An aspartate on a short helix is the most distinctive residue of this site, a lone acid among mostly uncharged neighbours. The target is a DUF3906 domain-containing protein from Bacillaceae, and the binder is a nanobody.

Target: MNTYRIQMNCGQIAYLCDFFSQYEDEQIQTVLLSANRVQAVFEAKTPLDIEEAVKHLKQVFQLSKFGPGLYFTIKNM

Starting nanobody: QVQLQESGGGLVQAGSSLRLACAATGSTENILLSGWYRQAPGKQRGMVAIIKRFGTTSYADSVKGRFTISRDNAKNTVYLQMNSLKPEDTATYYCHAALLPPGGEPYIPQNYWGQGTQVTVSS

The predicted pose of the binder on its target:
Amino acid sequence: MNTYRIQMNCGQIAYLCDFFSQYEDEQIQTVLLSANRVQAVFEAKTPLDIEEAVKHLKQVFQLSKFGPGLYFTIKNM
Amino acid sequence: QVQLQESGGGLVQAGSSLRLACAATGSTENILLSGWYRQAPGKQRGMVAIIKRFGTTSYADSVKGRFTISRDNAKNTVYLQMNSLKPEDTATYYCHAALLPPGGEPYIPQNYWGQGTQVTVSS
Repeated sequence: MNTYRIQMNCGQIAYLCDFFSQYEDEQIQTVLLSANRVQAVFEAKTPLDIEEAVKHLKQVFQLSKFGPGLYFTIKNM
Repeated sequence: QVQLQESGGGLVQAGSSLRLACAATGSTENILLSGWYRQAPGKQRGMVAIIKRFGTTSYADSVKGRFTISRDNAKNTVYLQMNSLKPEDTATYYCHAALLPPGGEPYIPQNYWGQGTQVTVSS
């Protein structure tokens, strides 16, 4: 089980804050640590390595209700 | 800053229903998510249900299909409808809210809790 700090950026960061605050699926858990108007930092707990974890987070948000309409980035800190 | 006031707890027979309410006052526009947690004697406080700002809900496995969380934004009130109650549901139920208030950068989530309401389910 790995713990990562994940930075997300979006002009509408509130959608990412909502989706990933206290999020859980079979692969990953995330909680919101901090945010500003365009950036948020999360703690992620997952058995995945960092590259697969970032890919998974991008996929789950992109498939969510608001993801297709937003430009966002996700990276390891 | 929010203040959370629970209501609706009580003593009921197994198979009965109860509806808990959590009224929020204060800076409610900053609420990121709300939820219900419960704690029985000798156990850790555990998540029962959460509802996020944009409406997504999550439930503990032990209550799925029996409990429903909902929100009335006009009343700033979150509800927990508890159906088919079992003795194992006996606990103190706490309302929770996480806020993301604007302030100094960065904005940090803040957690607020109600005082708790007792639910007791007899055989």

Every structure here, and every gain, loss or tie, is a computed estimate rather than a measurement. Numbering is sequential along each chain, not by an antibody scheme.

The aspartate is target D18. The nanobody's CDR1 and CDR2 meet its helix and the adjoining Q22, while CDR3 lies along target residues 32 to 36, a strand running into a loop. Substitutions are always in the nanobody, and each mutant is built on and compared with the running best.

## Mutant 1

K52→T + I108→Y changes a CDR2 lysine that lies against target D18 and hydrogen-bonds to the backbone of target F19 and S21, and a CDR3 isoleucine resting on target S34. The mutant ranks far lower, with no reliable placement. Threonine probably cannot reach those backbone groups, though the tyrosine may also contribute.

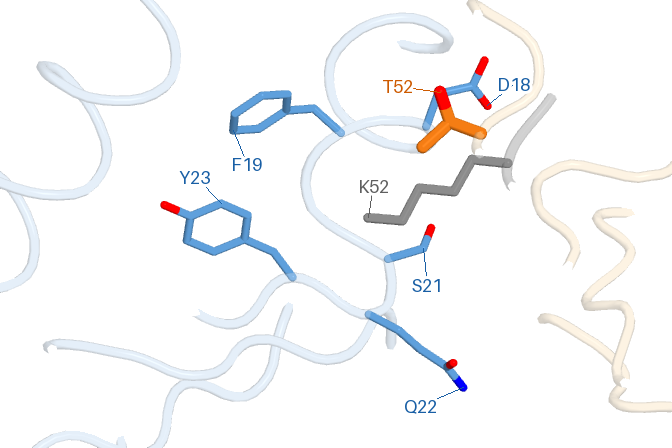
K52→T beside target D18, F19 and S21, with the old side chain gray, the new one orange and target residues blue. In every panel, a dashed line is a polar contact in that particular model; only those that persist from model to model count as bonds in the text.

## Mutant 2

In L32→M + I50→V + Y107→E, the CDR1 leucine touches target C17 and S21, and the CDR2 isoleucine target Q22. The CDR3 tyrosine pairs backbones with target A35 and covers both it and N36. The ranking falls far lower, and the binding mode becomes uncertain. No single cause can be picked out.

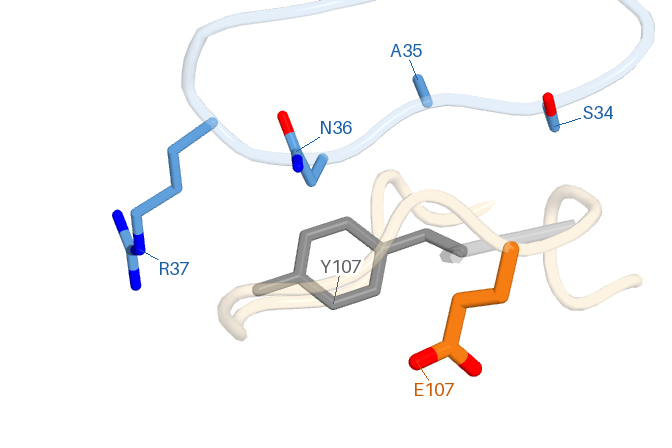
Y107→E near target A35 and N36.

## Mutant 3

L33→I + K52→L alters the CDR1 contact with target S21 and Q22, along with the hydrogen-bonding lysine. This pair ranks much lower and yields no trustworthy complex. Leucine has no side-chain donor, a plausible cause, although the isoleucine is not tested alone.

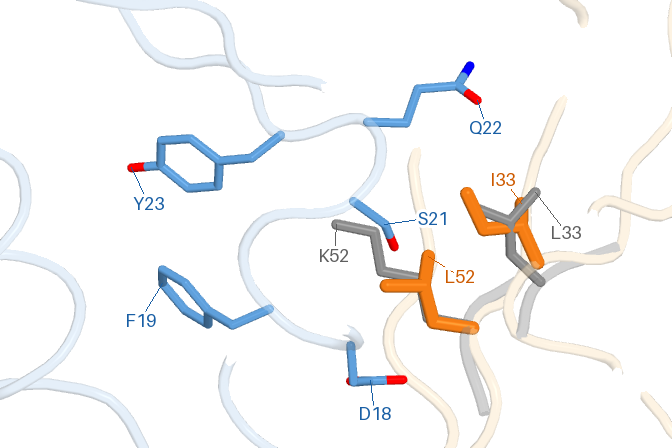
K52→L + L33→I laid onto the earlier pose, near target D18, F19, S21 and Q22.

## Mutant 4

R53→Q + A98→L replaces a CDR2 arginine whose backbone bonds to target D18 and a CDR3 alanine with no steady contact. It ranks higher and becomes the running best. Q53 keeps the bond, which needs no positive side chain, L98 grazes target S21, and F54 gains target A14. Meanwhile L33 and I108 loosen, and K52 loses its bond to target S21. The contacts do not clearly explain the gain.

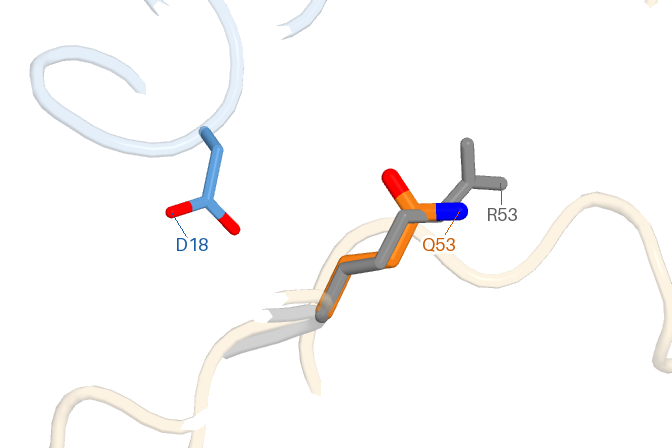
R53→Q beside target D18.

## Mutant 5

With F54→Y + H96→L, the changes fall on a CDR2 ring nestled among target A14, Y15, D18 and F66, and a CDR3 histidine skimming target Q22. The result ranks lower. Y54 loses target A14, L96 still only brushes target Q22, and I50 stops packing there. Either the added hydroxyl or the lost polar histidine could be responsible.

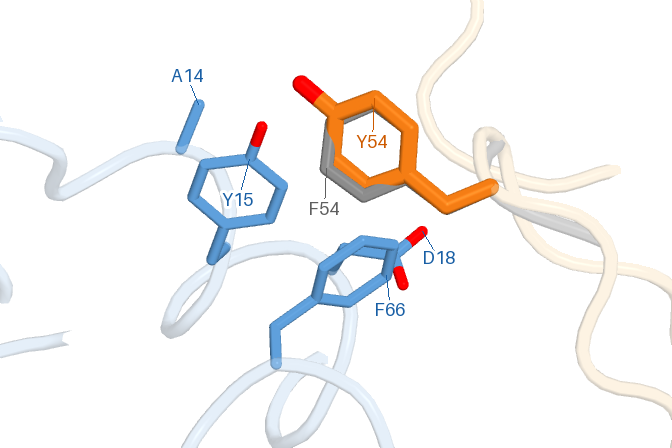
F54→Y among target A14, Y15, D18 and F66.

## Mutant 6

L33→E + L100→Y + Y107→R involves a light contact with target S21 and Q22, a CDR3 leucine against target L32, and the partner of target A35. It ranks far lower. The nanobody sits differently, with E33 and R107 making no steady contact and Y100 just reaching target Q22. Charges may suit these uncharged surfaces poorly.

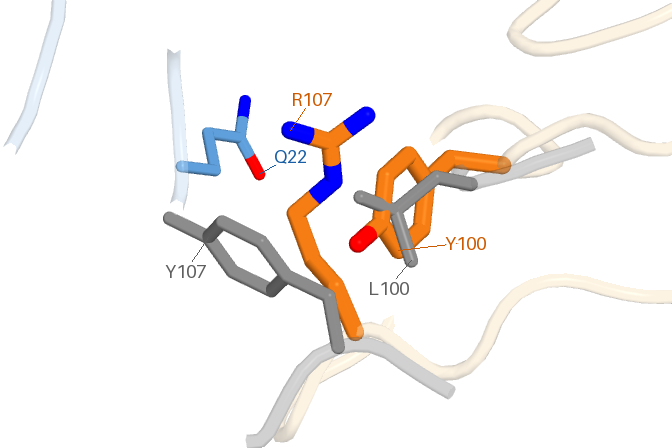
Y107→R + L100→Y near target Q22, with the old binder laid onto the new pose.

## Mutant 7

L100→V + E105→D shortens two CDR3 side chains, which rest on target L32 and N36 respectively. The mutant ranks much lower. D105 adds a hydrogen bond to target N36, but V100 hardly reaches target L32 and F54 loses target A14. Thinner hydrophobic packing is the likelier cost.

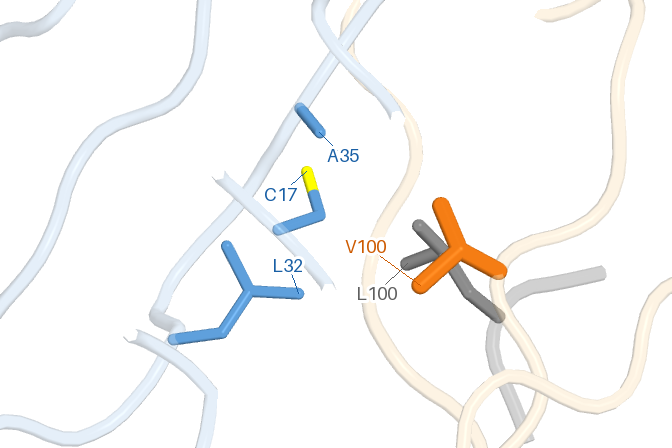
L100→V near target C17, L32 and A35.

## Mutant 8

F54→M + I108→H swaps the ring beside target Y15 and F66, and a residue now only grazing target L33 and S34. The ranking is about level, so the running best stays. Both newcomers keep the old contacts, suggesting that a flexible hydrophobic chain can stand in for the ring.

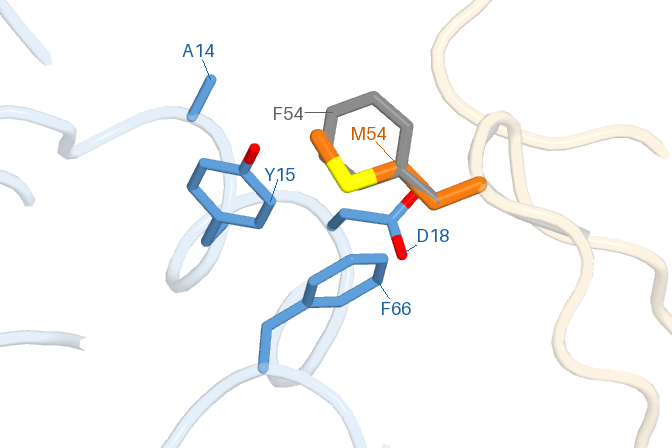
F54→M among target A14, Y15, D18 and F66.

## Mutant 9

I50→T + P109→S puts hydroxyls where isoleucine meets target Q22 and a CDR3 proline sits on target L32 and L33. This ranks far lower. S109 hydrogen-bonds to the strand's backbone, yet T50 loses contact, nanobody L32 leaves the helix and F54 leaves target F66. The new bonds apparently cannot replace the lost packing or proline's rigidity.

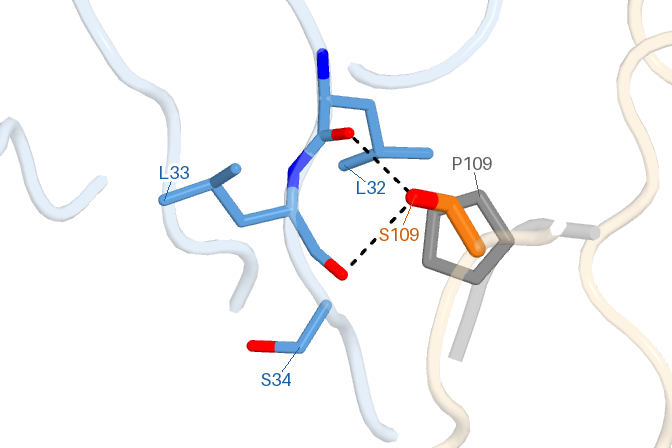
P109→S along target L32, L33 and S34.

## Mutant 10

E29→D + S58→V + E105→D changes two residues without steady contacts, in CDR1 and CDR2, and the glutamate on target N36. Ranking higher, it becomes the running best. D105 only brushes target N36, L33 regains target S21, and K52 trades a bond to the backbone of target Q22 for one to S21. The gain has no clear source, but it points further to L100→V as the liability in mutant 7.

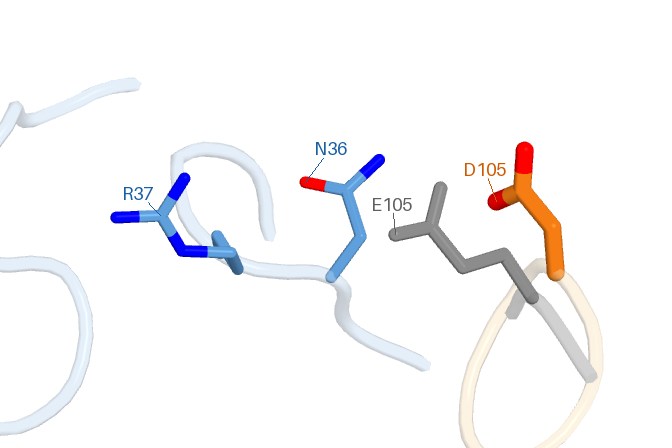
E105→D near target N36 and R37.

## Mutant 11

L32→D + Y107→D places acids at the contacts with target C17 and with target A35 and N36. The mutant ranks far lower and cannot be placed with confidence. Burying carboxylates against uncharged partners is probably costly, especially with target D18 next to C17.

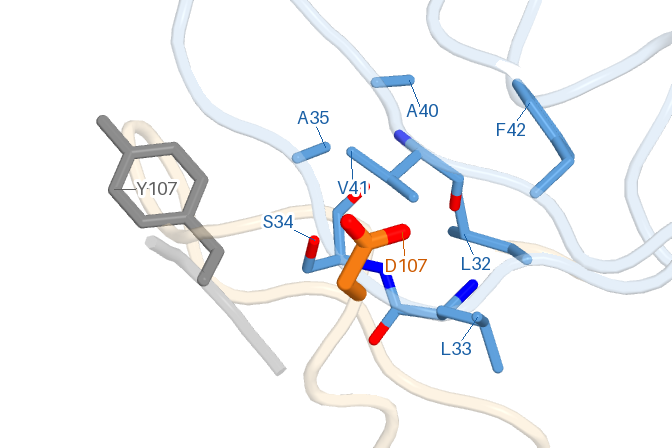
Y107→D laid onto the earlier pose, near target S34, A35 and V41.

## Mutant 12

F54→Y + P106→F revisits the ring on the target helix and replaces a CDR3 proline touching target S34. It ranks about the same and is not kept. Y54 retains all the old contacts and F106 adds target N36, while I50 slips off target Q22. Tyrosine seems tolerable, casting suspicion on H96→L in mutant 5, though the backgrounds differ.

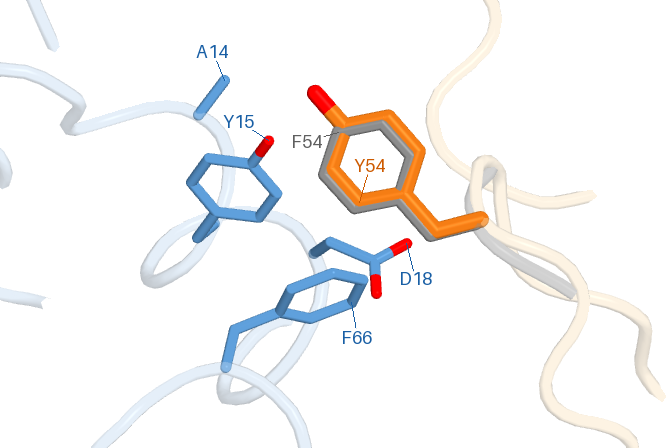
F54→Y beside target A14, Y15, D18 and F66.

## Mutant 13

Y107→L + I108→L changes the partner of target A35 and N36 and its neighbour, lightly touching target L33 and S34. The ranking barely moves, and the running best stands. L107 loses the packing but keeps the backbone bond, L108 settles on target S34, and contacts around target S21 and Q22 reshuffle. The backbone pairing may matter more than the ring.

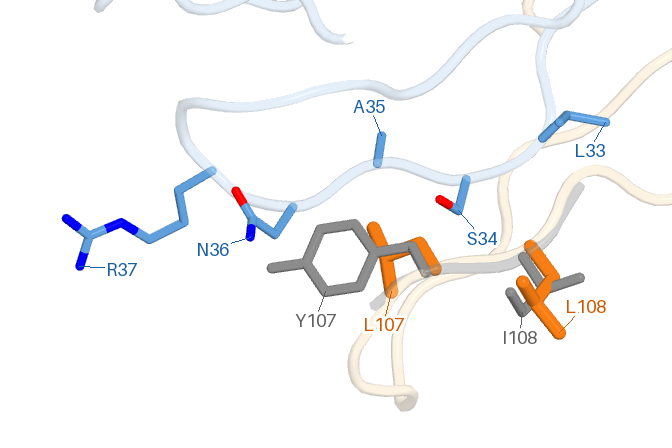
Y107→L + I108→L along target S34, A35 and N36.

## Mutant 14

K52→Y + Y107→G removes the lysine bonded to the backbone of target D18, F19 and S21, and the side chain covering target A35. It ranks much lower, with no dependable pose. Tyrosine is unlikely to reproduce lysine's several bonds, and glycine may loosen CDR3.

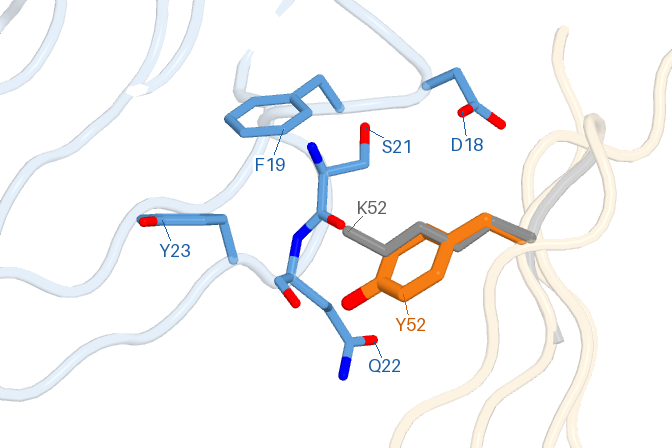
K52→Y laid onto the earlier pose, near target D18, F19 and S21.

## Mutant 15

Y107→F + P109→E takes the hydroxyl from the ring on target A35 and N36, and charges the position on target L32 and L33. The pair ranks far lower. The pose shifts, F107 moves to target Q39 and V41, and E109 has no steady partner. Framework Y37 also loses its hydrogen bond to target Q22. Replacing proline with an acid looks the more disruptive change.

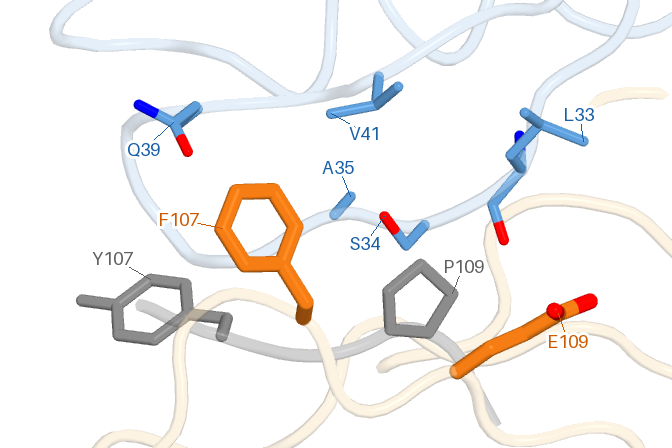
Y107→F + P109→E near target L33, A35, Q39 and V41, with the old binder laid onto the new pose.

## Mutant 16

L98→S + L100→W + P106→L alters CDR3 residues that respectively graze target S21 and rest on target L32 and S34. Together they rank far lower. W100 spreads over target C17, L32 and A35, but S98 loses contact, L106 touches only lightly, and the bond from Y37 to target Q22 disappears. The large indole may wedge the interface out of position.

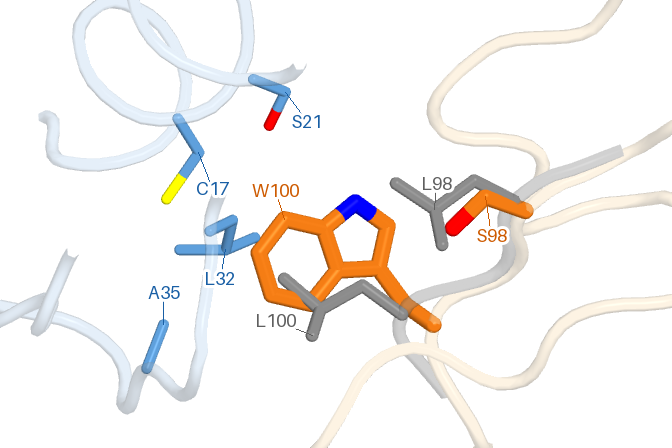
L100→W + L98→S near target C17, S21, L32 and A35.

## Mutant 17

H96→Q + L100→V + P109→L changes the histidine skimming target Q22 and both residues packed on target L32. The mutant ranks much lower, and its placement is unresolved. Disturbing both partners of that target leucine is a plausible cause.

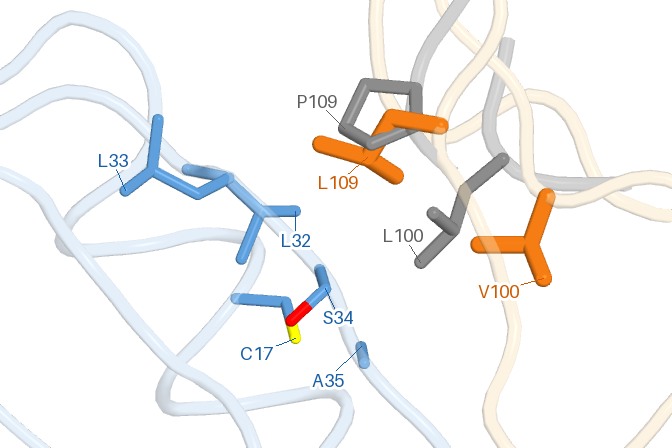
P109→L + L100→V around target L32 and L33.

## Mutant 18

I50→H + Y107→M replaces the isoleucine on target Q22 and the tyrosine on target A35 and N36. It ranks higher and takes over as the running best. H50 only grazes target Q22, while M107 keeps both the backbone bond and the packing that leucine lost. Methionine's flexibility may suit this edge, but neither substitution can be credited alone.

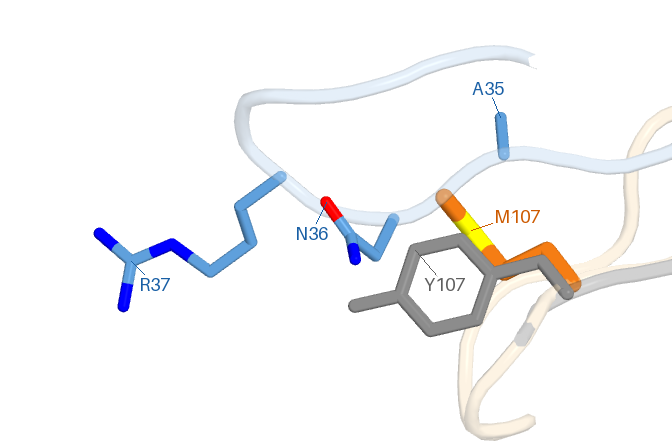
Y107→M against target A35 and N36.

## Mutant 19

K52→Y + D105→Y exchanges the lysine, now bonded to the backbone of target D18 and F19, and the aspartate brushing target N36. This ranks far lower, without a credible complex. As with the other replacements at 52, losing the ammonium group is the likely reason.

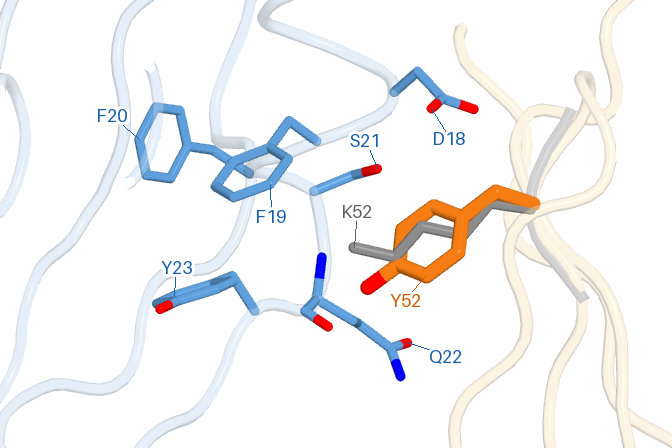
K52→Y laid onto the earlier pose, near target D18, F19 and S21.

## What the target wants

Mutant 18 is the best overall, ranking far higher than the start with a confidently predicted interface. It carries E29→D + I50→H + R53→Q + S58→V + A98→L + E105→D + Y107→M.

Final nanobody: QVQLQESGGGLVQAGSSLRLACAATGSTDNILLSGWYRQAPGKQRGMVAHIKQFGTTVYADSVKGRFTISRDNAKNTVYLQMNSLKPEDTATYYCHALLLPPGGDPMIPQNYWGQGTQVTVSS

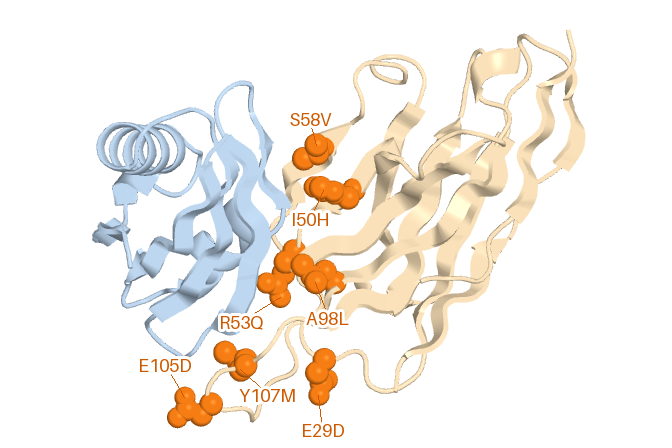
The final complex, with the target pale blue, the binder pale orange and side chains that differ from the start as orange spheres.

At the helix, the predictions favor lysine at nanobody position 52, bonding to the target backbone where the helix ends. Every mutant replacing it loses a reliable pose, though always alongside another substitution. Target D18 also takes backbone bonds from nanobody positions 53 and 54. The latter suits a large, mostly hydrophobic side chain such as phenylalanine, methionine or tyrosine. Nanobody L33 and Y37 hold target Q22.

Along the strand, the predictions favor nanobody L100 and P109 on target L32, and a sizeable uncharged residue at 107, methionine in the best design, with its backbone paired to target A35. Nanobody positions 106 and 108, over target S34, appear more tolerant.

The changes to avoid, all judged from combined substitutions, are charges at nanobody positions 32, 33, 107 and 109, resizing L100, and giving up K52 or P109. Extra hydrogen bonds or broader contact at one position do not make up for disturbed contacts elsewhere in these models.